A tryptophan lying near two cysteines marks the site addressed here on a eukaryotic peptide-methionine (R)-S-oxide reductase, an enzyme that repairs oxidized methionine.

Target sequence: MAMEAADRSLPKTDEEWRGLLTQEEYRVLRGKGTERAGTGEYNKFYPAVGCFVCRGCATPLFPAKSKFDSGCGWPAFDSAYKGKVTALEDLSMGVKRWEIICNTCGGHLGHVFFGERFTSTNERHCVNSISIKYQKEEPSPLLETELLKAKVKDADAL

Starting 92-residue minibinder: GLDELMKRLDDLEELIGNFNYEIKMTKKIYKKDKKSMSKKEKKRYKNRLKQLKKQKKQAIHAHNYYLDLYDELDEAQGGLHHRHYKRHHYDL

Co-folded model of the target and the binder:
């Protein structure tokens, strides 16, 4: 393995990811696994400042202030930074869900739920703690949030 | 194999947990707001709750099915996996 191959910040192969992530991080971020409910580091953690970044690539994903207590057993966010989270249709479990991934590295984050009317945004990003990392430092103040419902077809038909 | 079954079980745990959350919150909103709801609004909330409970029951059926398969395969491999799944109970 050439050390100069790491001049890019992102791994390009599954083998490179396996070398940089713990077994559990890989299972969730690359294998689309889900951590057990109630076990995540950030379930009961509600910081007033900062953000949560992708654990795989450090891309800012969710403002700390968007985190709320859903009581569902996983971290929940009511919005994401613009352009940083992509929703993909997921039909795997017999109902339509929207998988969310880090737009930079493709890391699996969890699922987003629309139209529930439980928060003012009507969006709930249900995210694995192991997919994200808290940092106190805010991203650029020019980085705005967005709602993914404007980007996905039939979001309210859930 | 066991890894595929574990992934299906984990996905079903997530699905069941989110249905539980949606059922809880739908009931909470209904109790809070029902005095100000029209007849049509009440029916919409009751139908949504019925649908959520049906979907949860279907997810529990699938979870218990895959749990039986997981337990059989784990036993055949000598019970070497330490991950434990608990059977979900149906609502009465």
């Amino acid at each position: 393995m050439a050390m100069e191959a790491a001049d890019r910040s992102l791994p390009k192969t599954d083998e490179e990811w396996r070398g940089l992530l713990t077994q559990e991080e890989y299972r969730v971020l690359r294998g689309k696994g889900t951590e057990r409910a109630g076990t995540g580091e950030y379930n009961k953690f509600y910081p007033a400042v900062g953000c949560f970044v992708c654990r795989g690539c450090a891309t800012p994903l969710f403002p700390a202030k968007s985190k709320f207590d859903s009581g569902c057993g996983w971290p929940a966010f009511d919005s994401a930074y613009k352009g940083k989270v992509t929703a993909l249709e997921d039909l795997s479990m017999g109902v339509k869900r929207w998988e969310i991934i880090c737009n930079t590295c493709g890391g699996h984050l969890g699922h987003v739920f629309f139209g529930e009317r439980f928060t003012s945004t009507n969006e709930r990003h249900c995210v694995n703690s192991i997919s994200i990392k808290y940092q106190k430092e805010e991203p650029s103040p020019l980085l705005e949030t967005e709602l993914l419902k404007a980007k996905v077809k039939d979001a309210d038909a859930l | 194999g066991l890894d595929e079954l574990m992934k299906r079980l984990d996905d079903l745990e997530e699905l069941i947990g989110n249905f539980n959350y949606e059922i809880k919150m739908t009931k909470k909103i209904y109790k809070k707001d029902k005095k100000s709801m029209s007849k049509k609004e009440k029916k919409r909330y009751k139908n949504r709750l019925k649908q959520l409970k049906k979907q949860k029951k279907q997810a529990i059926h699938a979870h218990n099915y895959y749990l039986d398969l997981y337990d059989e395969l784990d036993e055949a491999q000598g019970g070497l996996h330490h991950r434990h799944y608990k059977r979900h109970h149906y609502d009465l």

All structures and outcomes below are computed, and no affinity has been measured. The binder initially engages the target mainly through its first helix, with E14 against the target's tryptophan, W74, and Y21 against C72 and F118. Each design adds mutations to the best one so far, called the incumbent. Mutations always refer to the binder.

## Design 1: L80K/K86H

According to the structural model, L80K/K86H increases binding to the target. Both positions lie in the binder's C-terminal loop, and neither holds a steady target contact before or after mutation, so the contacts do not explain the gain. This design becomes the incumbent.

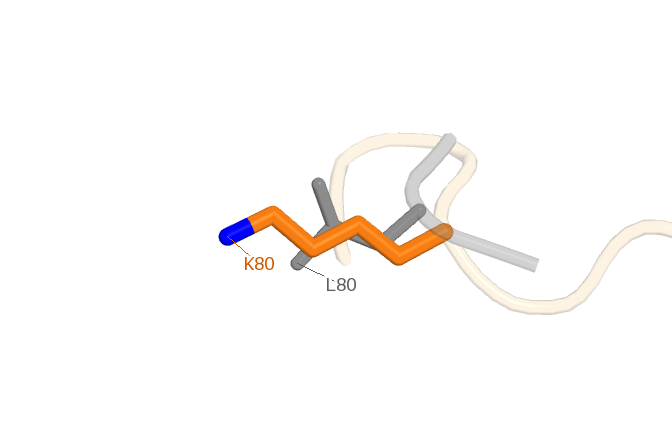
L80K, with no target residue near enough to draw; close-ups show old side chains in gray, new ones in orange and target residues in blue. Only one of the repeated predictions is pictured each time, with dashes for its possible hydrogen bonds; a bond that most other predictions lack is treated as absent in the text.

## Design 2: D10N/Y21R

The D10N/Y21R variant is predicted to perform far worse than the incumbent, and no reliable binding mode emerges. In the incumbent's first helix, D10 forms a salt bridge with target R27, and Y21 rests against S70, C72, F118 and R124. Asparagine removes the charge needed for that bridge, while arginine would bring a positive charge near R124. Either could be responsible.

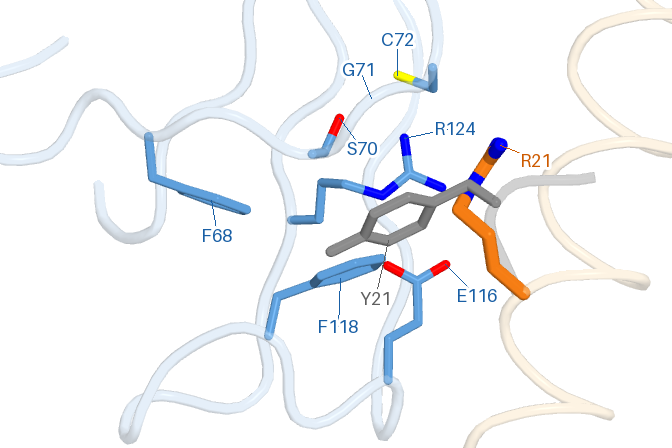
Y21R with target F68, S70, G71, C72, E116, F118 and R124.

## Design 3: D11L/E14L

The D11L/E14L variant shows greatly reduced predicted binding, and the model cannot place it with confidence. Incumbent E14 hydrogen-bonds to target T34 and H111, lies against W74 and pairs with R97. One turn away, D11 hydrogen-bonds to T34 and touches M93. Leucine supports none of the polar interactions, which probably explains the loss.

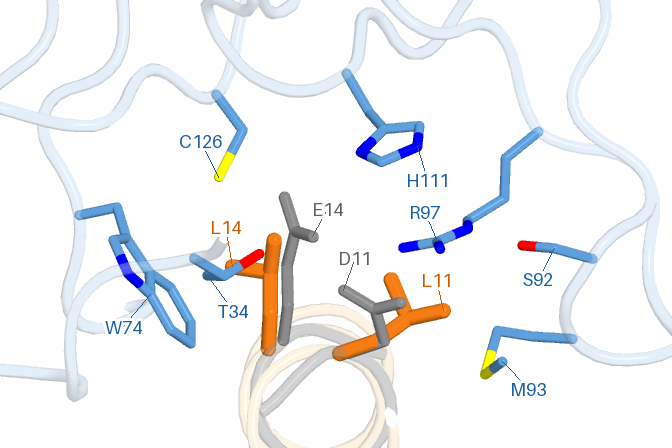
D11L/E14L laid onto the earlier pose, with target T34, W74, M93, R97 and H111.

## Design 4: E22Q/Y65R

With E22Q/Y65R, binding is expected to increase relative to the incumbent. E22 sits close to the like-charged target E116, whereas Q22 hydrogen-bonds to it and retains contact with F118. Position 65, in the second helix, has no steady target contact in either form. Relief of repulsion is a plausible cause, although E22Q is not tested alone. Both mutations are carried forward.

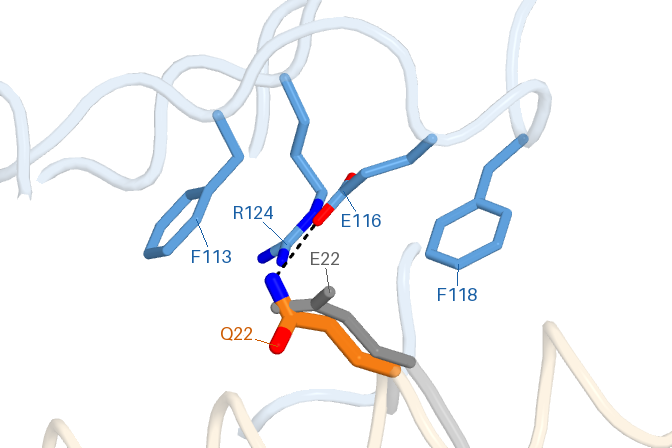
E22Q with target F113, E116, F118 and R124.

## Design 5: N18H/Y21L

In the model, N18H/Y21L decreases binding. H18 keeps the contact with target F113 and reaches C126, but lacks the hydrogen bond from N18 to R124. L21 retains C72, F118 and R124 while losing S70, and binder I29 leaves F118. Leucine may cover this patch less fully than a tyrosine ring.

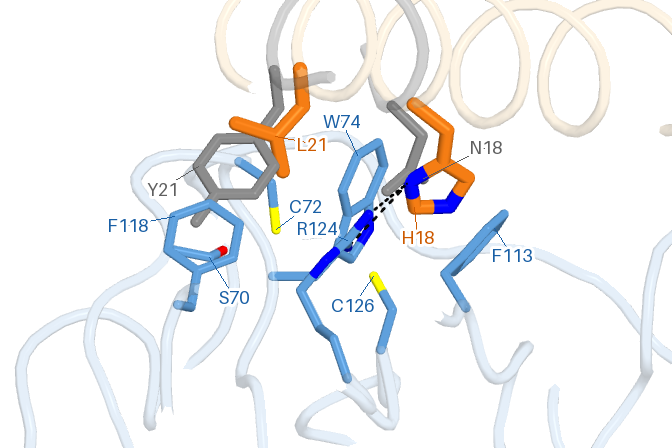
N18H/Y21L with target S70, C72, F113, F118, R124 and C126.

## Design 6: E13N/L15F

The E13N/L15F variant performs on par with the incumbent in the prediction. Position 13 only grazes target W74 in either form. F15 adds M93 to the V95 and R97 contacts of L15, but the binder shifts. Its D10 gains a hydrogen bond to the T34 backbone, while E14 loses T34 and W74. These changes may cancel, and the incumbent stays.

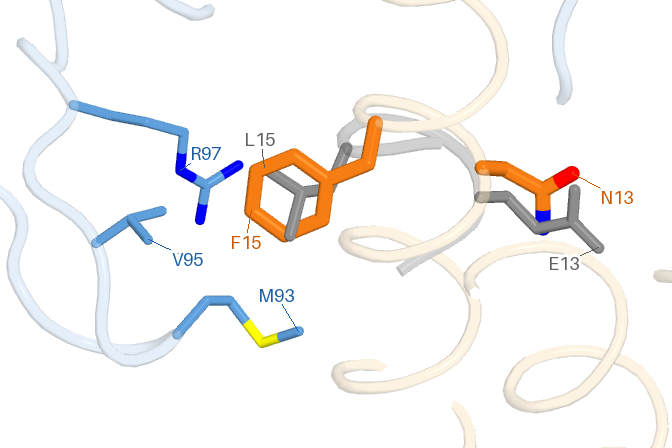
E13N/L15F with target M93, V95 and R97.

## Design 7: D10E/N18Y

The D10E/N18Y variant shows essentially unchanged predicted binding. E10 preserves the salt bridge with target R27 and adds a hydrogen bond to the T34 backbone. Y18 keeps F113 and reaches L158 but gives up the R124 hydrogen bond. The binder shifts, pairing D11 with R97 and separating E14 from T34. Gains appear to offset losses, and neither mutation is kept.

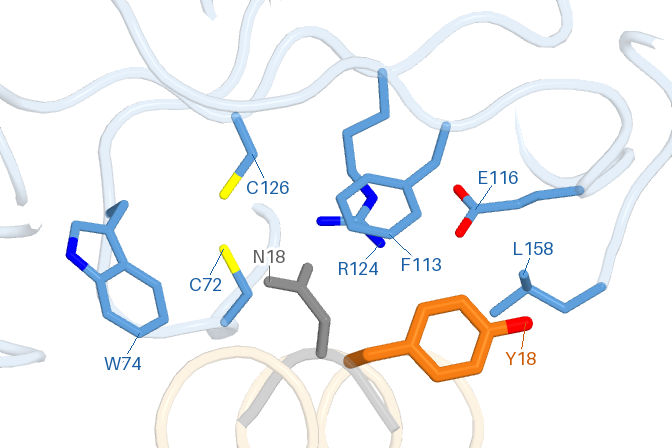
N18Y with target W74, F113, R124, C126 and L158.

## Design 8: L12A/D91K

Once L12A/D91K is introduced, binding is expected to rise. L12 rests against target M93, which A12 only brushes, and position 91 in the terminal loop has no steady contact in either form. Binder R8 and D10 gain hydrogen bonds to the backbones of S92 and T34, respectively. The smaller side chain may let the helix settle better, though D91K could also contribute. This design becomes the incumbent.

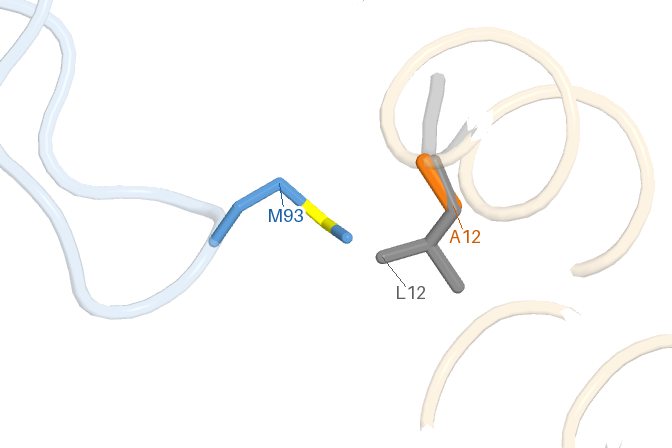
L12A with target M93.

## Design 9: Y66M/Y85Q

According to the model, Y66M/Y85Q leaves binding about the same. Position 66, in the second helix, remains at the fringe of target M93. In the loop, Q85 lacks the backbone hydrogen bond from Y85 to R36, and R8 also loses its bond to S92. Both bonds seem dispensable here, and the incumbent is retained.

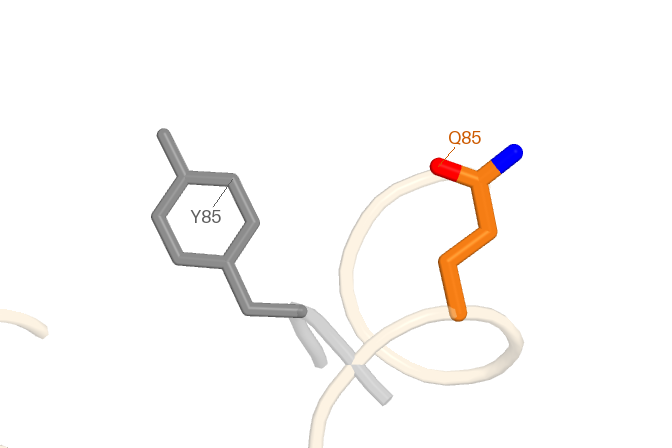
Y85Q, with the old binder laid onto the new pose and no target residue near enough to draw.

## Design 10: R8E/Y21H

Against the target, R8E/Y21H is predicted to perform worse than the incumbent. E8 loses the hydrogen bond to the S92 backbone and only skims M93. H21 keeps all four of the tyrosine's partners and adds a hydrogen bond to the S70 backbone, while binder E14 fits less closely against H111. The smaller, more polar ring or the charge reversal could account for the decline.

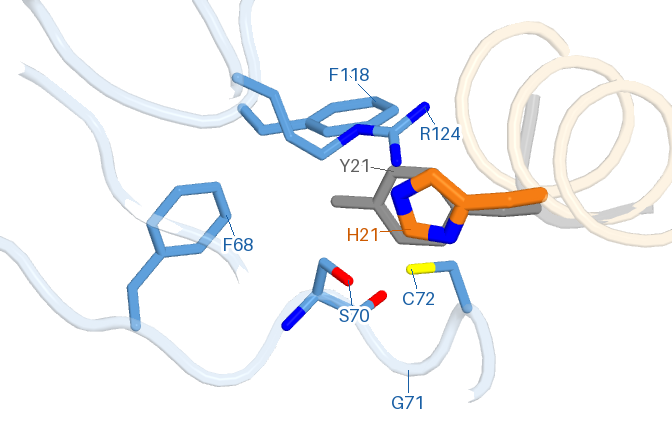
Y21H with target F68, S70, G71, C72, F118 and R124.

## Design 11: N18D/H89R

The N18D/H89R variant shows reduced predicted binding. D18 stays against target F113 and converts the R124 hydrogen bond into a salt bridge, but binder E14 again loosens against H111. Loop position 89 makes no steady contact in either form. Desolvating a carboxylate beside F113 may cost more than the bridge returns, though H89R cannot be excluded.

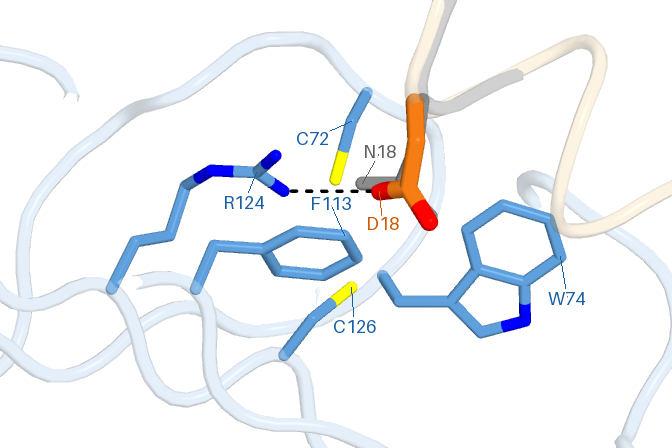
N18D with target C72, W74, F113, R124 and C126.

## Design 12: K7Q/Y21Q

With K7Q/Y21Q, binding is expected to fall. Q7 replaces the lysine's contact against target K32 with a hydrogen bond to its backbone. Q21 touches only G71 and C72, giving up S70, F118 and R124, and binder I29 moves from F118 to R117. Reduced coverage of F118 is a plausible cause.

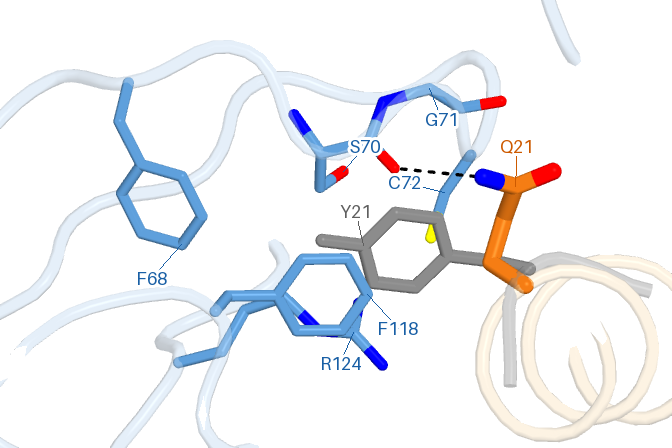
Y21Q with target F68, S70, G71, C72, F118 and R124.

## Design 13: K7R/Q22Y

The structural model indicates that K7R/Q22Y decreases binding. R7 loses steady contact with target K32, while Y22 preserves the E116 hydrogen bond and the F118 contact. Binder R8 and E14 lose their bonds to S92 and T34. The bulkier residue at 22 may unseat that part of the helix, or the loss may stem from position 7.

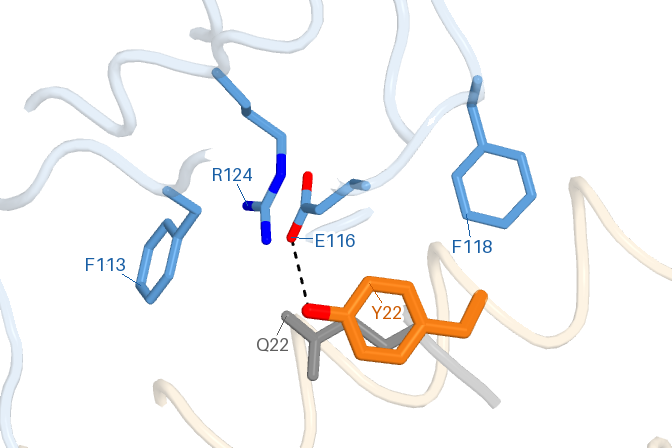
Q22Y with target F113, E116, F118 and R124.

## Design 14: R8W/Q22R

The R8W/Q22R variant performs worse than the incumbent in the prediction. W8 gives up the hydrogen bond to target S92 and makes only glancing contact with M93. R22 forms a salt bridge with E116 but also approaches the positive R124, and binder E14 loses T34. With opposite target charges so close together, either charge at position 22 may meet repulsion.

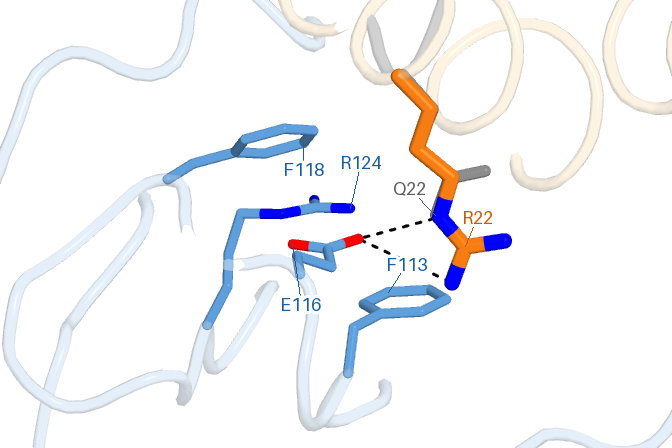
Q22R with target F113, E116, F118 and R124.

## Design 15: D11F/Y21F

The D11F/Y21F variant shows weaker modelled binding. F11 lies against target M93, V95 and R97 but cannot keep the salt bridge from D11 to R97. F21, lacking the hydroxyl, trades C72 for E116. The binder shifts, and its K7, R8 and E13 lose interactions with K32, S92 and R36. Added hydrophobic contact apparently fails to compensate.

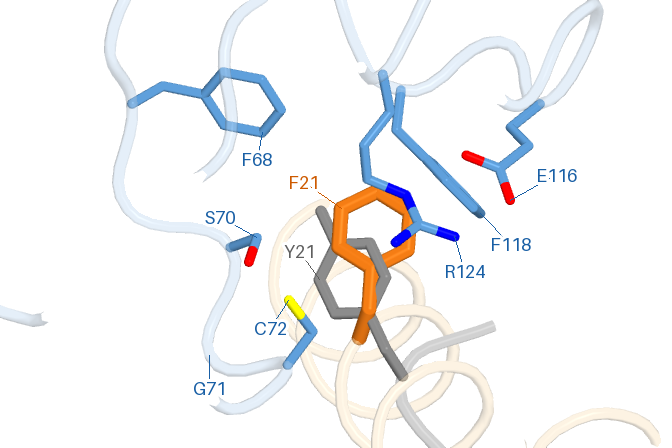
Y21F with target F68, S70, G71, C72, E116, F118 and R124.

## Design 16: L15E/R48Y

Once L15E/R48Y is introduced, binding is expected to drop sharply. L15 covers target M93, V95 and R97, whereas E15 keeps only M93 and forms no salt bridge with R97. Position 48, in the second helix, stays peripheral, grazing L158 instead of E116. Binder K7, R8 and E14 also lose interactions. Placing a charge on this largely hydrophobic patch is the likeliest cause.

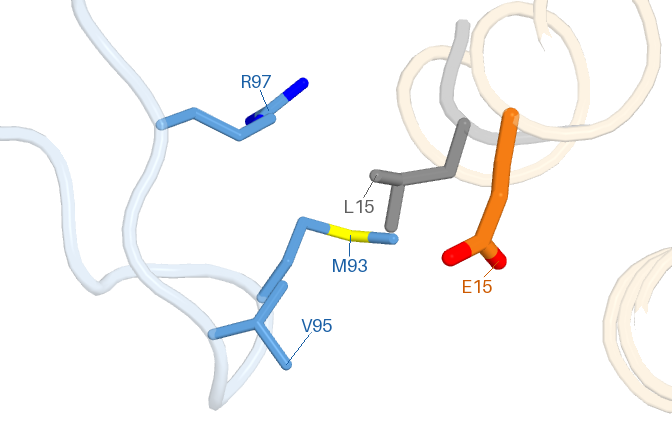
L15E with target M93, V95 and R97.

## Final design and target preferences

The best design overall is design 8, which carries L12A/E22Q/Y65R/L80K/K86H/D91K. Its modelled interface is confident, and it is predicted to bind far better than the start.

Final sequence: GLDELMKRLDDAEELIGNFNYQIKMTKKIYKKDKKSMSKKEKKRYKNRLKQLKKQKKQAIHAHNRYLDLYDELDEAQGGKHHRHYHRHHYKL

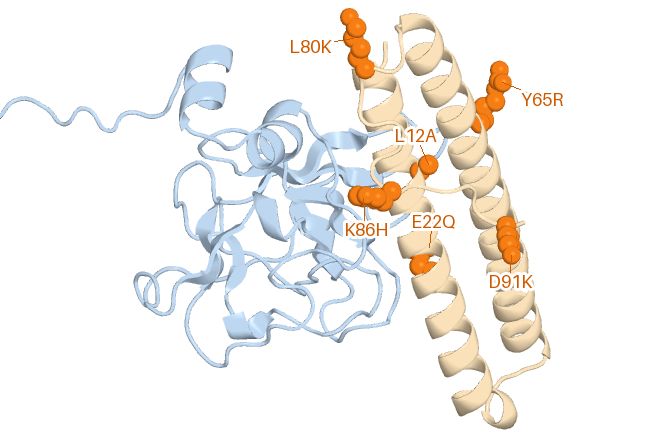
The final complex, with the target in pale blue, the binder in pale orange and side chains that differ from the start as orange spheres.

Because mutations come in pairs, preferences at single positions are inferences. The predictions favor a first helix with an acidic patch: aspartate or glutamate at 10 for target R27, D11 for R97, and E14 for T34, H111 and R97. Position 15 suits a hydrophobic residue, leucine or phenylalanine, against M93 and V95, while alanine suffices at 12.

Further along the helix, the predictions favor neutral polar residues, with N18 bonding to target R124 and Q22 to E116. Tyrosine is preferred at 21, since every design replacing it fares worse, and it joins binder M25 and I29 around target F118.

The changes to avoid are those that accompany predicted losses: removing the acidic patch, introducing charge at 15, 18 or 21, placing charge or bulk at 22, and replacing K7 or R8. An added salt bridge or hydrogen bond does not by itself ensure a better prediction.